Student: What chemical problem does this site pose?

Tutor: The target, a DUF1292 domain-containing protein from Desulfobacterales, presents strands bearing aromatic and small side chains, edged by largely polar loops. A binder must cover the greasy parts without leaving nearby polar groups unpartnered.

Student: The target sequence is: MELDQTMEAYGFKISSSCSGFEWYVKEVEYKGNDAFVTITADDELHLPESVDEPVVVNITDHNSGNELETPQRFESLKSYLDTLNPPS

The starting design, an 89-residue minibinder, is: SEREELKEEAKIVIAFKFEIMKAKSIKEIKEIIKKYRKEPKVRKVAEELEELVKKELRKGGISHSKLRQIVLRALGRVLRKLMLLIMGQ

Folding the sequences together gives this model.
């Protein structure tokens, strides 16, 4: 299964700046508020290329754009996905 | 409108990013940042990047390609925030 199909099953879409900067993004509820979760490769600029690649995960308030947590690095995309509920 | 203001800022940040990507020296990186200090919508971003560059240069021994990557990461964070705010409008 292609990575994008896996990520879509977890509810993530690709978002782009139309400039080569890309990330996975998902709308979530966080502590009672609307937020975005974003995932990038370790460089914080590009999409990860596989589930084995290290990633940085960010949670941003939907309305203010402020980070709600310090960005968190996971040793692999798979390790982050394993913390989430299975796809439905 | 607020959405249009955010889109205009994003366009300027994109242009800024492309110029930084093409920079071939520390001097060029500094000159590009100084150029963008003249753009009102991104002046604060450019000023913060200037301080970041000064801090990195004080450490000594940094290559232009490493400095460029540090600046690009900071610009990427700015652009991502702008795009998320636009999505939230």
């Amino acid at each position: 299964m292609e990575l994008d199909q896996t990520m879509e099953a977890y509810g993530f879409k690709i978002s782009s700046s139309c400039s080569g900067f890309e990330w996975y993004v998902k709308e979530v509820e966080y502590k009672g508020n609307d937020a975005f979760v974003t995932i990038t490769a370790d460089d914080e600029l590009h999409l990860p290329e596989s589930v084995d690649e290290p990633v940085v995960v960010n949670i941003t308030d939907h309305n203010s754009g402020n980070e709600l947590e310090t960005p968190q690095r996971f040793e692999s995309l798979k390790s982050y996905l394993d913390t989430l509920n299975p796809p439905s | 409108s607020e959405r249009e203001e955010l889109k205009e800022e994003a366009k300027i940040v994109i242009a800024f990013k492309f110029e930084i990507m093409k920079a071939k020296s520390i001097k060029e990186i500094k000159e590009i940042i100084k150029k963008y200090r003249k753009e009102p919508k991104v002046r604060k971003v450019a000023e913060e990047l200037e301080e970041l560059v000064k801090k990195e240069l004080r450490k000594g021994g940094i290559s232009h390609s490493k400095l460029r990557q540090i600046v690009l990461r900071a610009l990427g964070r700015v652009l991502r925030k702008l795009m998320l705010l636009i999505m939230g409008q």

How do they meet?

Tutor: The binder's helix 4 lies across the strands, while helix 1 sits by the target's S19 and F21. All structures and outcomes here are computed predictions of the interface, not measurements. Each trial is compared with the reference, the best design so far.

Student: The first trial combines F18H, G76M, L79H and R80N. The binder's F18 touches target S19, G76 grazes F21 and L45, and L79 meets S17 and F21. R80 lies against W23 and T38 and hydrogen-bonds to E44's backbone. Does the variant retain less affinity than the reference?

Tutor: Yes, it is predicted to retain less. No reliable pose emerges, so no single substitution can be blamed.

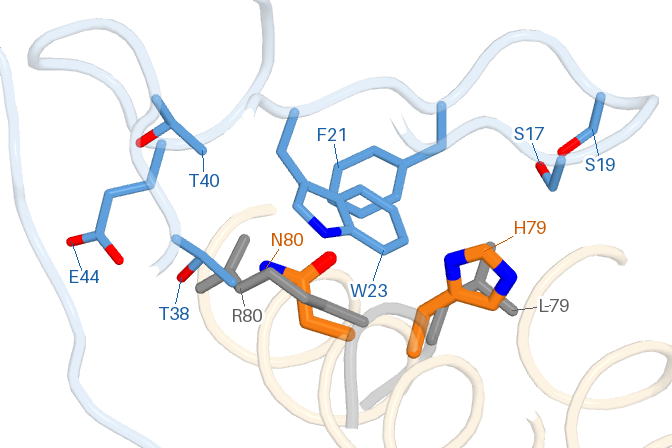
R80N and L79H near target S17, F21, W23, T38 and E44, with old side chains gray, new ones orange and target residues blue. The close-ups each come from a single predicted structure, whose polar contacts are dashed; the description keeps to bonds found in a majority of the models.

Student: Next come K17R, L72F, R73F and, again, R80N. Binder K17 hydrogen-bonds to target S19's backbone and touches F21, L72 brushes F21 and L45, and R73 rests on E44. Should I expect a boost in binding?

Tutor: No, expect a large decline, with no dependable placement. Asparagine may be too short to span W23 and E44 as R80 does, but that substitution isn't isolated.

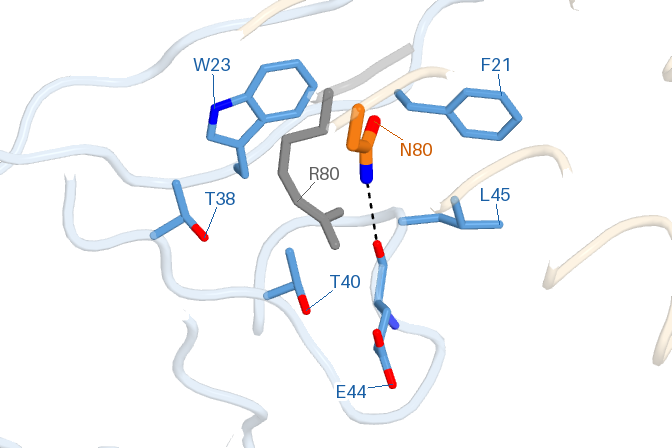
R80N beside target W23, T38 and E44.

Student: Suppose I order L72F with R77Q, K81L and L85F. Binder R77 forms a salt bridge with target E44, K81 touches G65, and L85 covers S64 and G65. Is binding better or worse?

Tutor: Far worse, by prediction, and the pose is uncertain. Glutamine cannot keep a salt bridge, and the greasy replacements may suit a polar loop poorly, though their effects can't be separated.

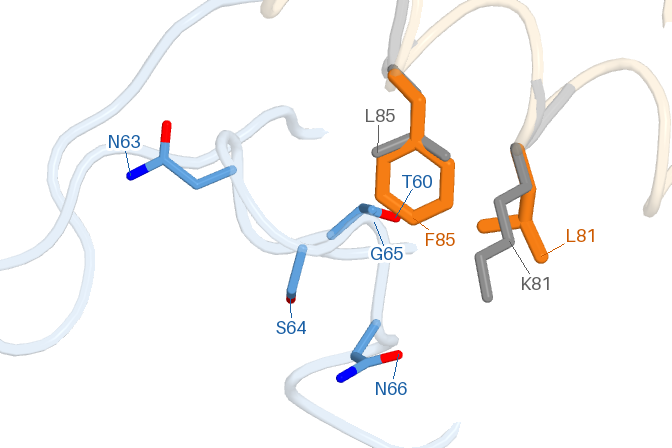
L85F and K81L, laid onto the reference's pose, near target S64, G65 and N66.

Student: Binder L84 nestles against target F36, T38 and T60. Is L84I affinity-enhancing, affinity-reducing or neutral?

Tutor: Strongly affinity-reducing in the prediction, with no trustworthy pose. Isoleucine matches leucine's size but branches nearer the backbone, so I infer that shape matters here.

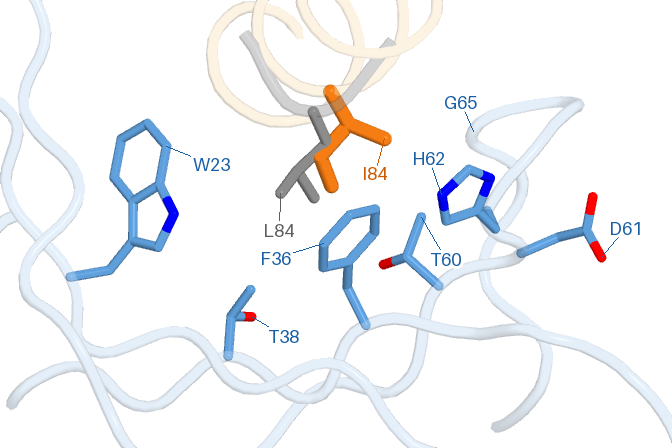
L84I among target F36, T38 and T60.

Student: What about F18D alone, replacing the ring that touches target S19? Does it retain less affinity?

Tutor: No, it is predicted to hold more, and becomes the reference. D18 has no lasting target contact, but binder R73 gains a salt bridge with E44. Perhaps a bulky ring suits this polar edge poorly; the contacts don't settle why.

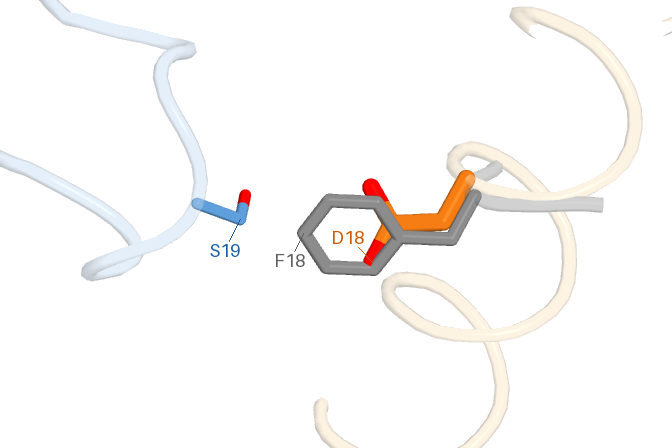
F18D beside target S19.

Student: Now take K17D, L72A, L79Q and R80F. Binder K17 hydrogen-bonds to target S19 and touches F21, L72 skims F21 and L45, L79 meets S17, and R80 spans W23, T38 and E44. Is a boost likely?

Tutor: No, expect a steep decline, without a credible pose. Phenylalanine cannot donate R80's hydrogen bond, which is one possible cause among several.

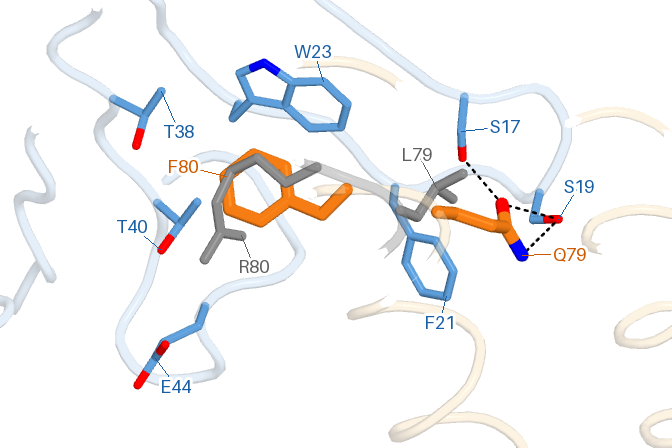
R80F and L79Q near target S17, F21, W23, T38 and E44.

Student: If I order just K17N, replacing that lysine by target S19 and F21, is binding better or worse?

Tutor: Worse; predicted binding drops. N17 keeps F21 but loses the hydrogen bonds to S19. The binder's I14 contact with S19 and R73 salt bridge also go. Asparagine probably falls short of S19, with nothing compensating.

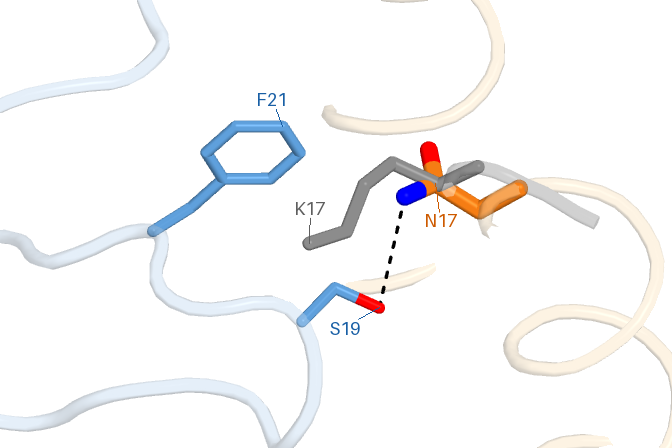
K17N beside target S19 and F21.

Student: Binder K81 rests on target G65. How would you categorise K81R?

Tutor: Affinity-neutral, as modelled, so K81 stays. Arginine keeps that contact and hydrogen-bonds to the backbone of S64 and G65. Such bonds may merely replace bonds to water.

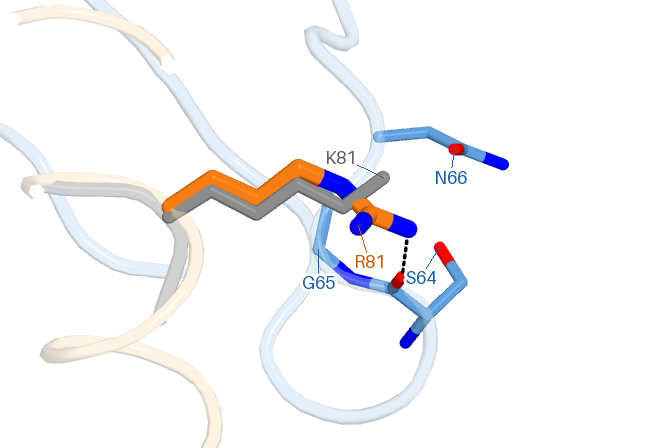
K81R near target S64, G65 and N66.

Student: Binder G88 hardly reaches target F36 and H62. Does G88A retain less affinity?

Tutor: No, it holds more in the prediction and becomes the reference. A88 sits against both rings. Its methyl group probably fills a small gap, and alanine also favors a helix more than glycine does.

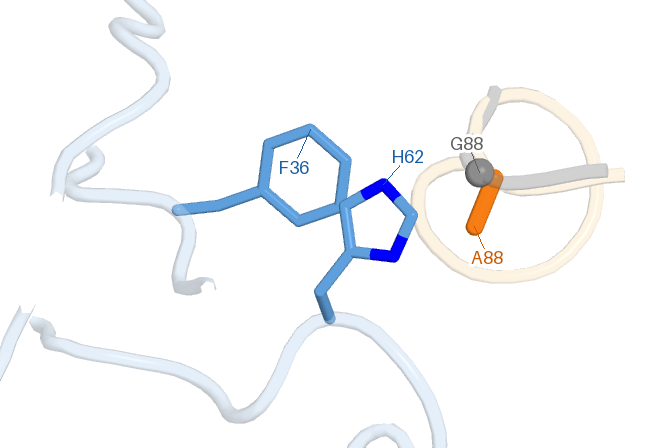
G88A beside target F36 and H62.

Student: Next are E2R, I14D, K17A and K34A. Binder I14 touches target S19, K17 bonds to S19's backbone and meets F21, and E2 and K34 have no consistent target contact. Should I expect a boost?

Tutor: Yes, a boost is predicted, and all four enter the reference. D14 lies against C18 and hydrogen-bonds to the backbone of C18 and S19, as well as to S19's side chain. A17 keeps F21, while R2 and A34 stay clear of the target. Binder M21 gains contact with S19, L79 with F21, and M83 with S16. Aspartate plausibly takes over lysine's job of holding this loop, but the credit belongs to the group.

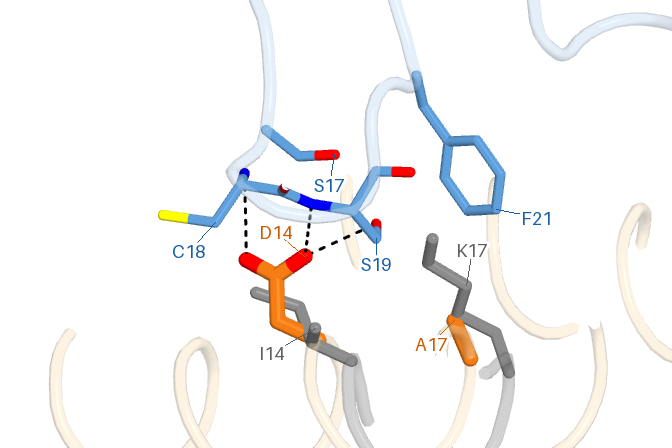
I14D and K17A near target C18, S19 and F21.

Student: Binder M21 now lies on target S19 and F21. Would ordering M21K get me better or worse binding?

Tutor: Neither; predicted binding is about the same, and M21 stays. Lysine exchanges that packing for a hydrogen bond to S19's backbone, apparently an even trade.

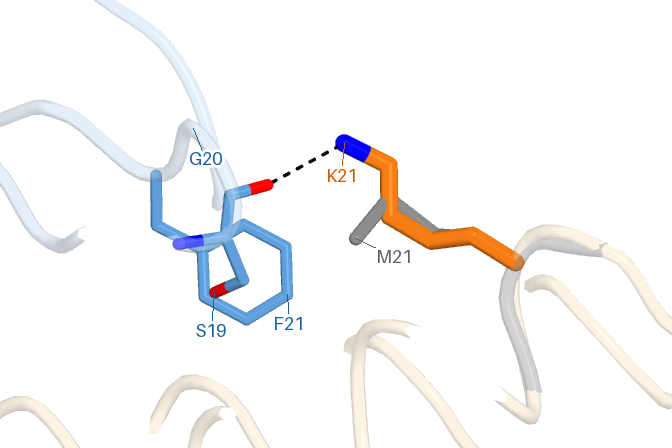
M21K beside target S19 and F21.

Student: Consider L72I, R77A, L85M and A88G together. Binder L72 grazes target F21 and L45, R77 pairs with E44, L85 covers S64 and G65, and A88 meets F36 and H62. Which category?

Tutor: Affinity-reducing, by prediction. I72 settles against F21 and L45, and M85 keeps leucine's partners. However, the salt bridge disappears, G88 only skims its neighbors, and binder M83 loses S16. Losing the charge pair and the methyl may outweigh any gain, though this trial can't apportion the cost.

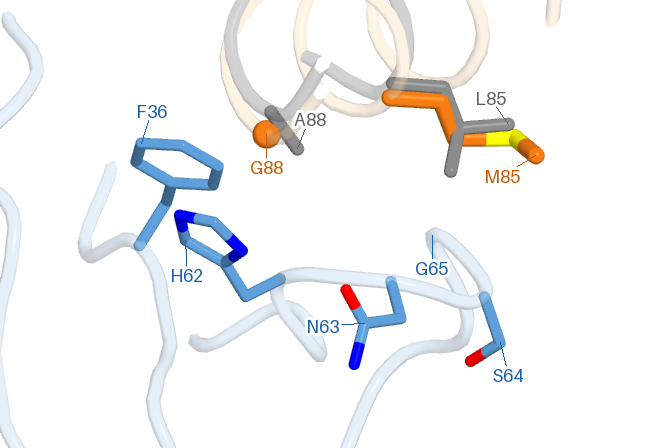
L85M and A88G near target F36, H62, S64 and G65.

Student: Binder D14 hydrogen-bonds to the target's C18 and S19. Does D14R retain less affinity?

Tutor: Yes, less is predicted. R14 only brushes S17 and C18, while binder M21 loses S19 and M83 loses S16. The loop probably offers backbone NH groups and a hydroxyl that suit a short acceptor like aspartate, whereas arginine is a long donor.

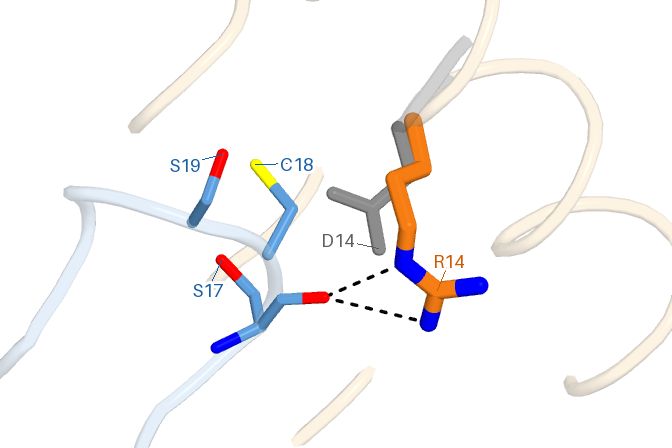
D14R near target S17, C18 and S19.

Student: What of D14K, R73K, L84Y and M87L? Binder D14 holds that loop, R73 touches target E44, L84 meets F36, T38 and T60, and M87 covers V25 and F36. Might binding improve?

Tutor: No, expect a large decline, with no reliable pose. Lysine cannot accept aspartate's hydrogen bonds, and tyrosine may crowd leucine's spot, but neither is tested alone.

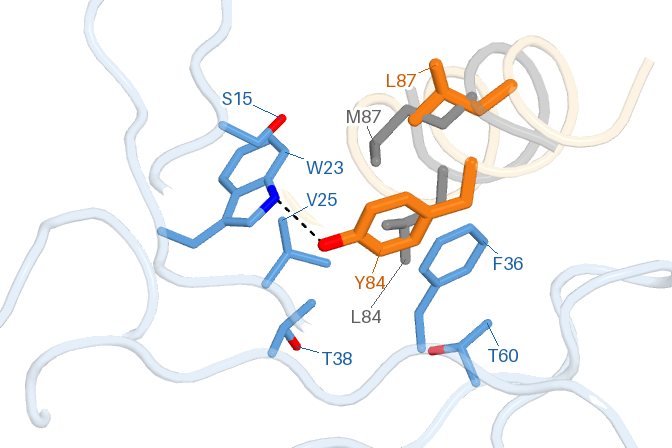
L84Y and M87L near target V25, F36, T38 and T60.

Student: Suppose I order L84M, changing only the leucine on target F36, T38 and T60. Better or worse?

Tutor: Worse, as computed. M84 keeps those partners and binder L72 gains L45, but R80 loses T38 and M83 loses S16 and S17. Methionine's longer, unbranched shape may shift the helix, again suggesting that greasiness alone isn't enough.

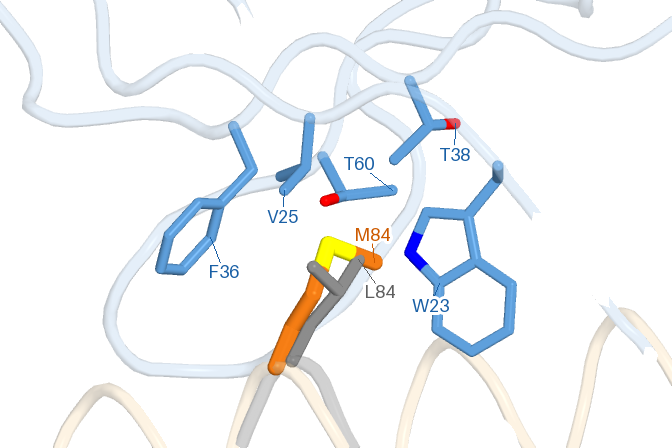
L84M among target F36, T38 and T60.

Student: In the present reference, binder K81 touches target G65 and hydrogen-bonds to N66. How is K81R categorised here?

Tutor: Affinity-neutral again, in the prediction. Arginine keeps G65 and trades the N66 bond for backbone bonds to S64 and G65. Either long, basic side chain seems adequate, and K81 stays.

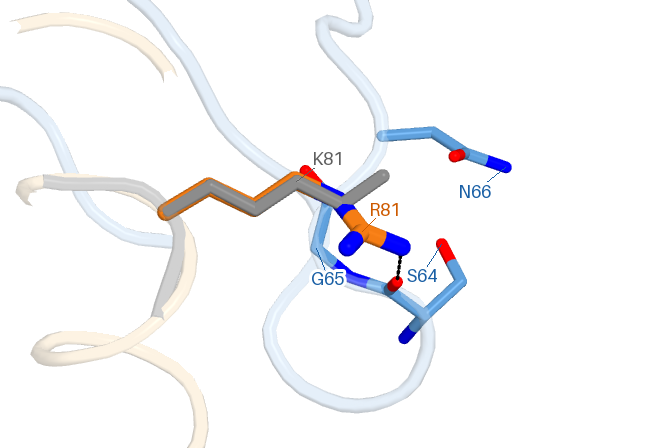
K81R beside target S64, G65 and N66.

Student: Binder R2 has no persistent target contact. Does R2K retain less affinity?

Tutor: No, it is predicted to retain about the same, so R2 stays. Lysine also makes no lasting contact, as fits a position outside the interface.

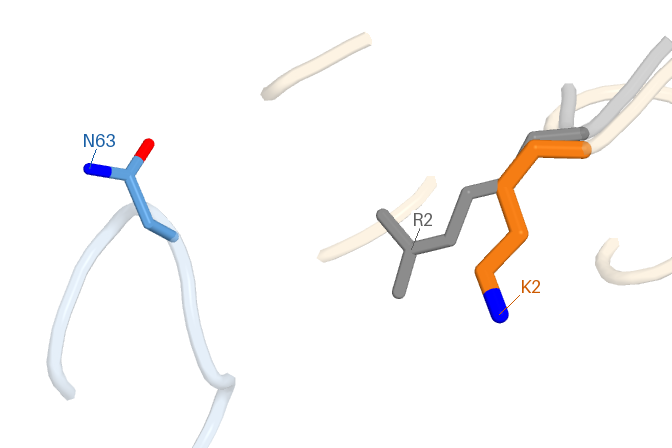
R2K with target N63.

Student: Which design is best overall?

Tutor: The one carrying E2R, I14D, K17A, F18D, K34A and G88A. Its predicted binding is far better than the start's, with a confidently modelled interface. Its sequence is: SRREELKEEAKIVDAFADEIMKAKSIKEIKEIIAKYRKEPKVRKVAEELEELVKKELRKGGISHSKLRQIVLRALGRVLRKLMLLIMAQ

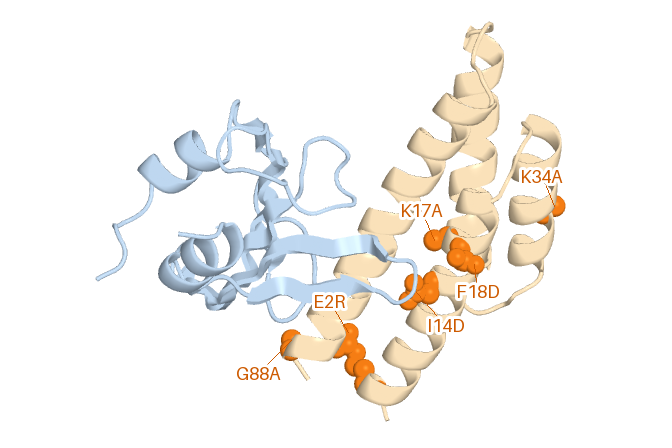
The final complex, with the target pale blue, the binder pale orange and side chains that differ from the start as orange spheres.

Student: So what does this target want from a binder?

Tutor: The predictions favor a closely fitted hydrophobic face on helix 4: leucine at 84 against target F36, T38 and T60, and alanine over glycine at 88 against F36 and H62. Binder L79, M83, L85 and M87 complete that face, though none is tested alone. Beside it, R80 spans target W23, T38 and E44, and R77 pairs with E44's charge; these arginines are only ever replaced in groups, all predicted to bind less well.

On helix 1, the predictions favor a hydrogen-bond partner for the target's C18 and S19, best supplied here by D14 alongside A17, and aspartate over phenylalanine at 18. Binder position 21 accepts methionine or lysine, and 81 lysine or arginine. They argue against isoleucine or methionine at 84, arginine at 14, and shortening K17 with nothing else to hold S19.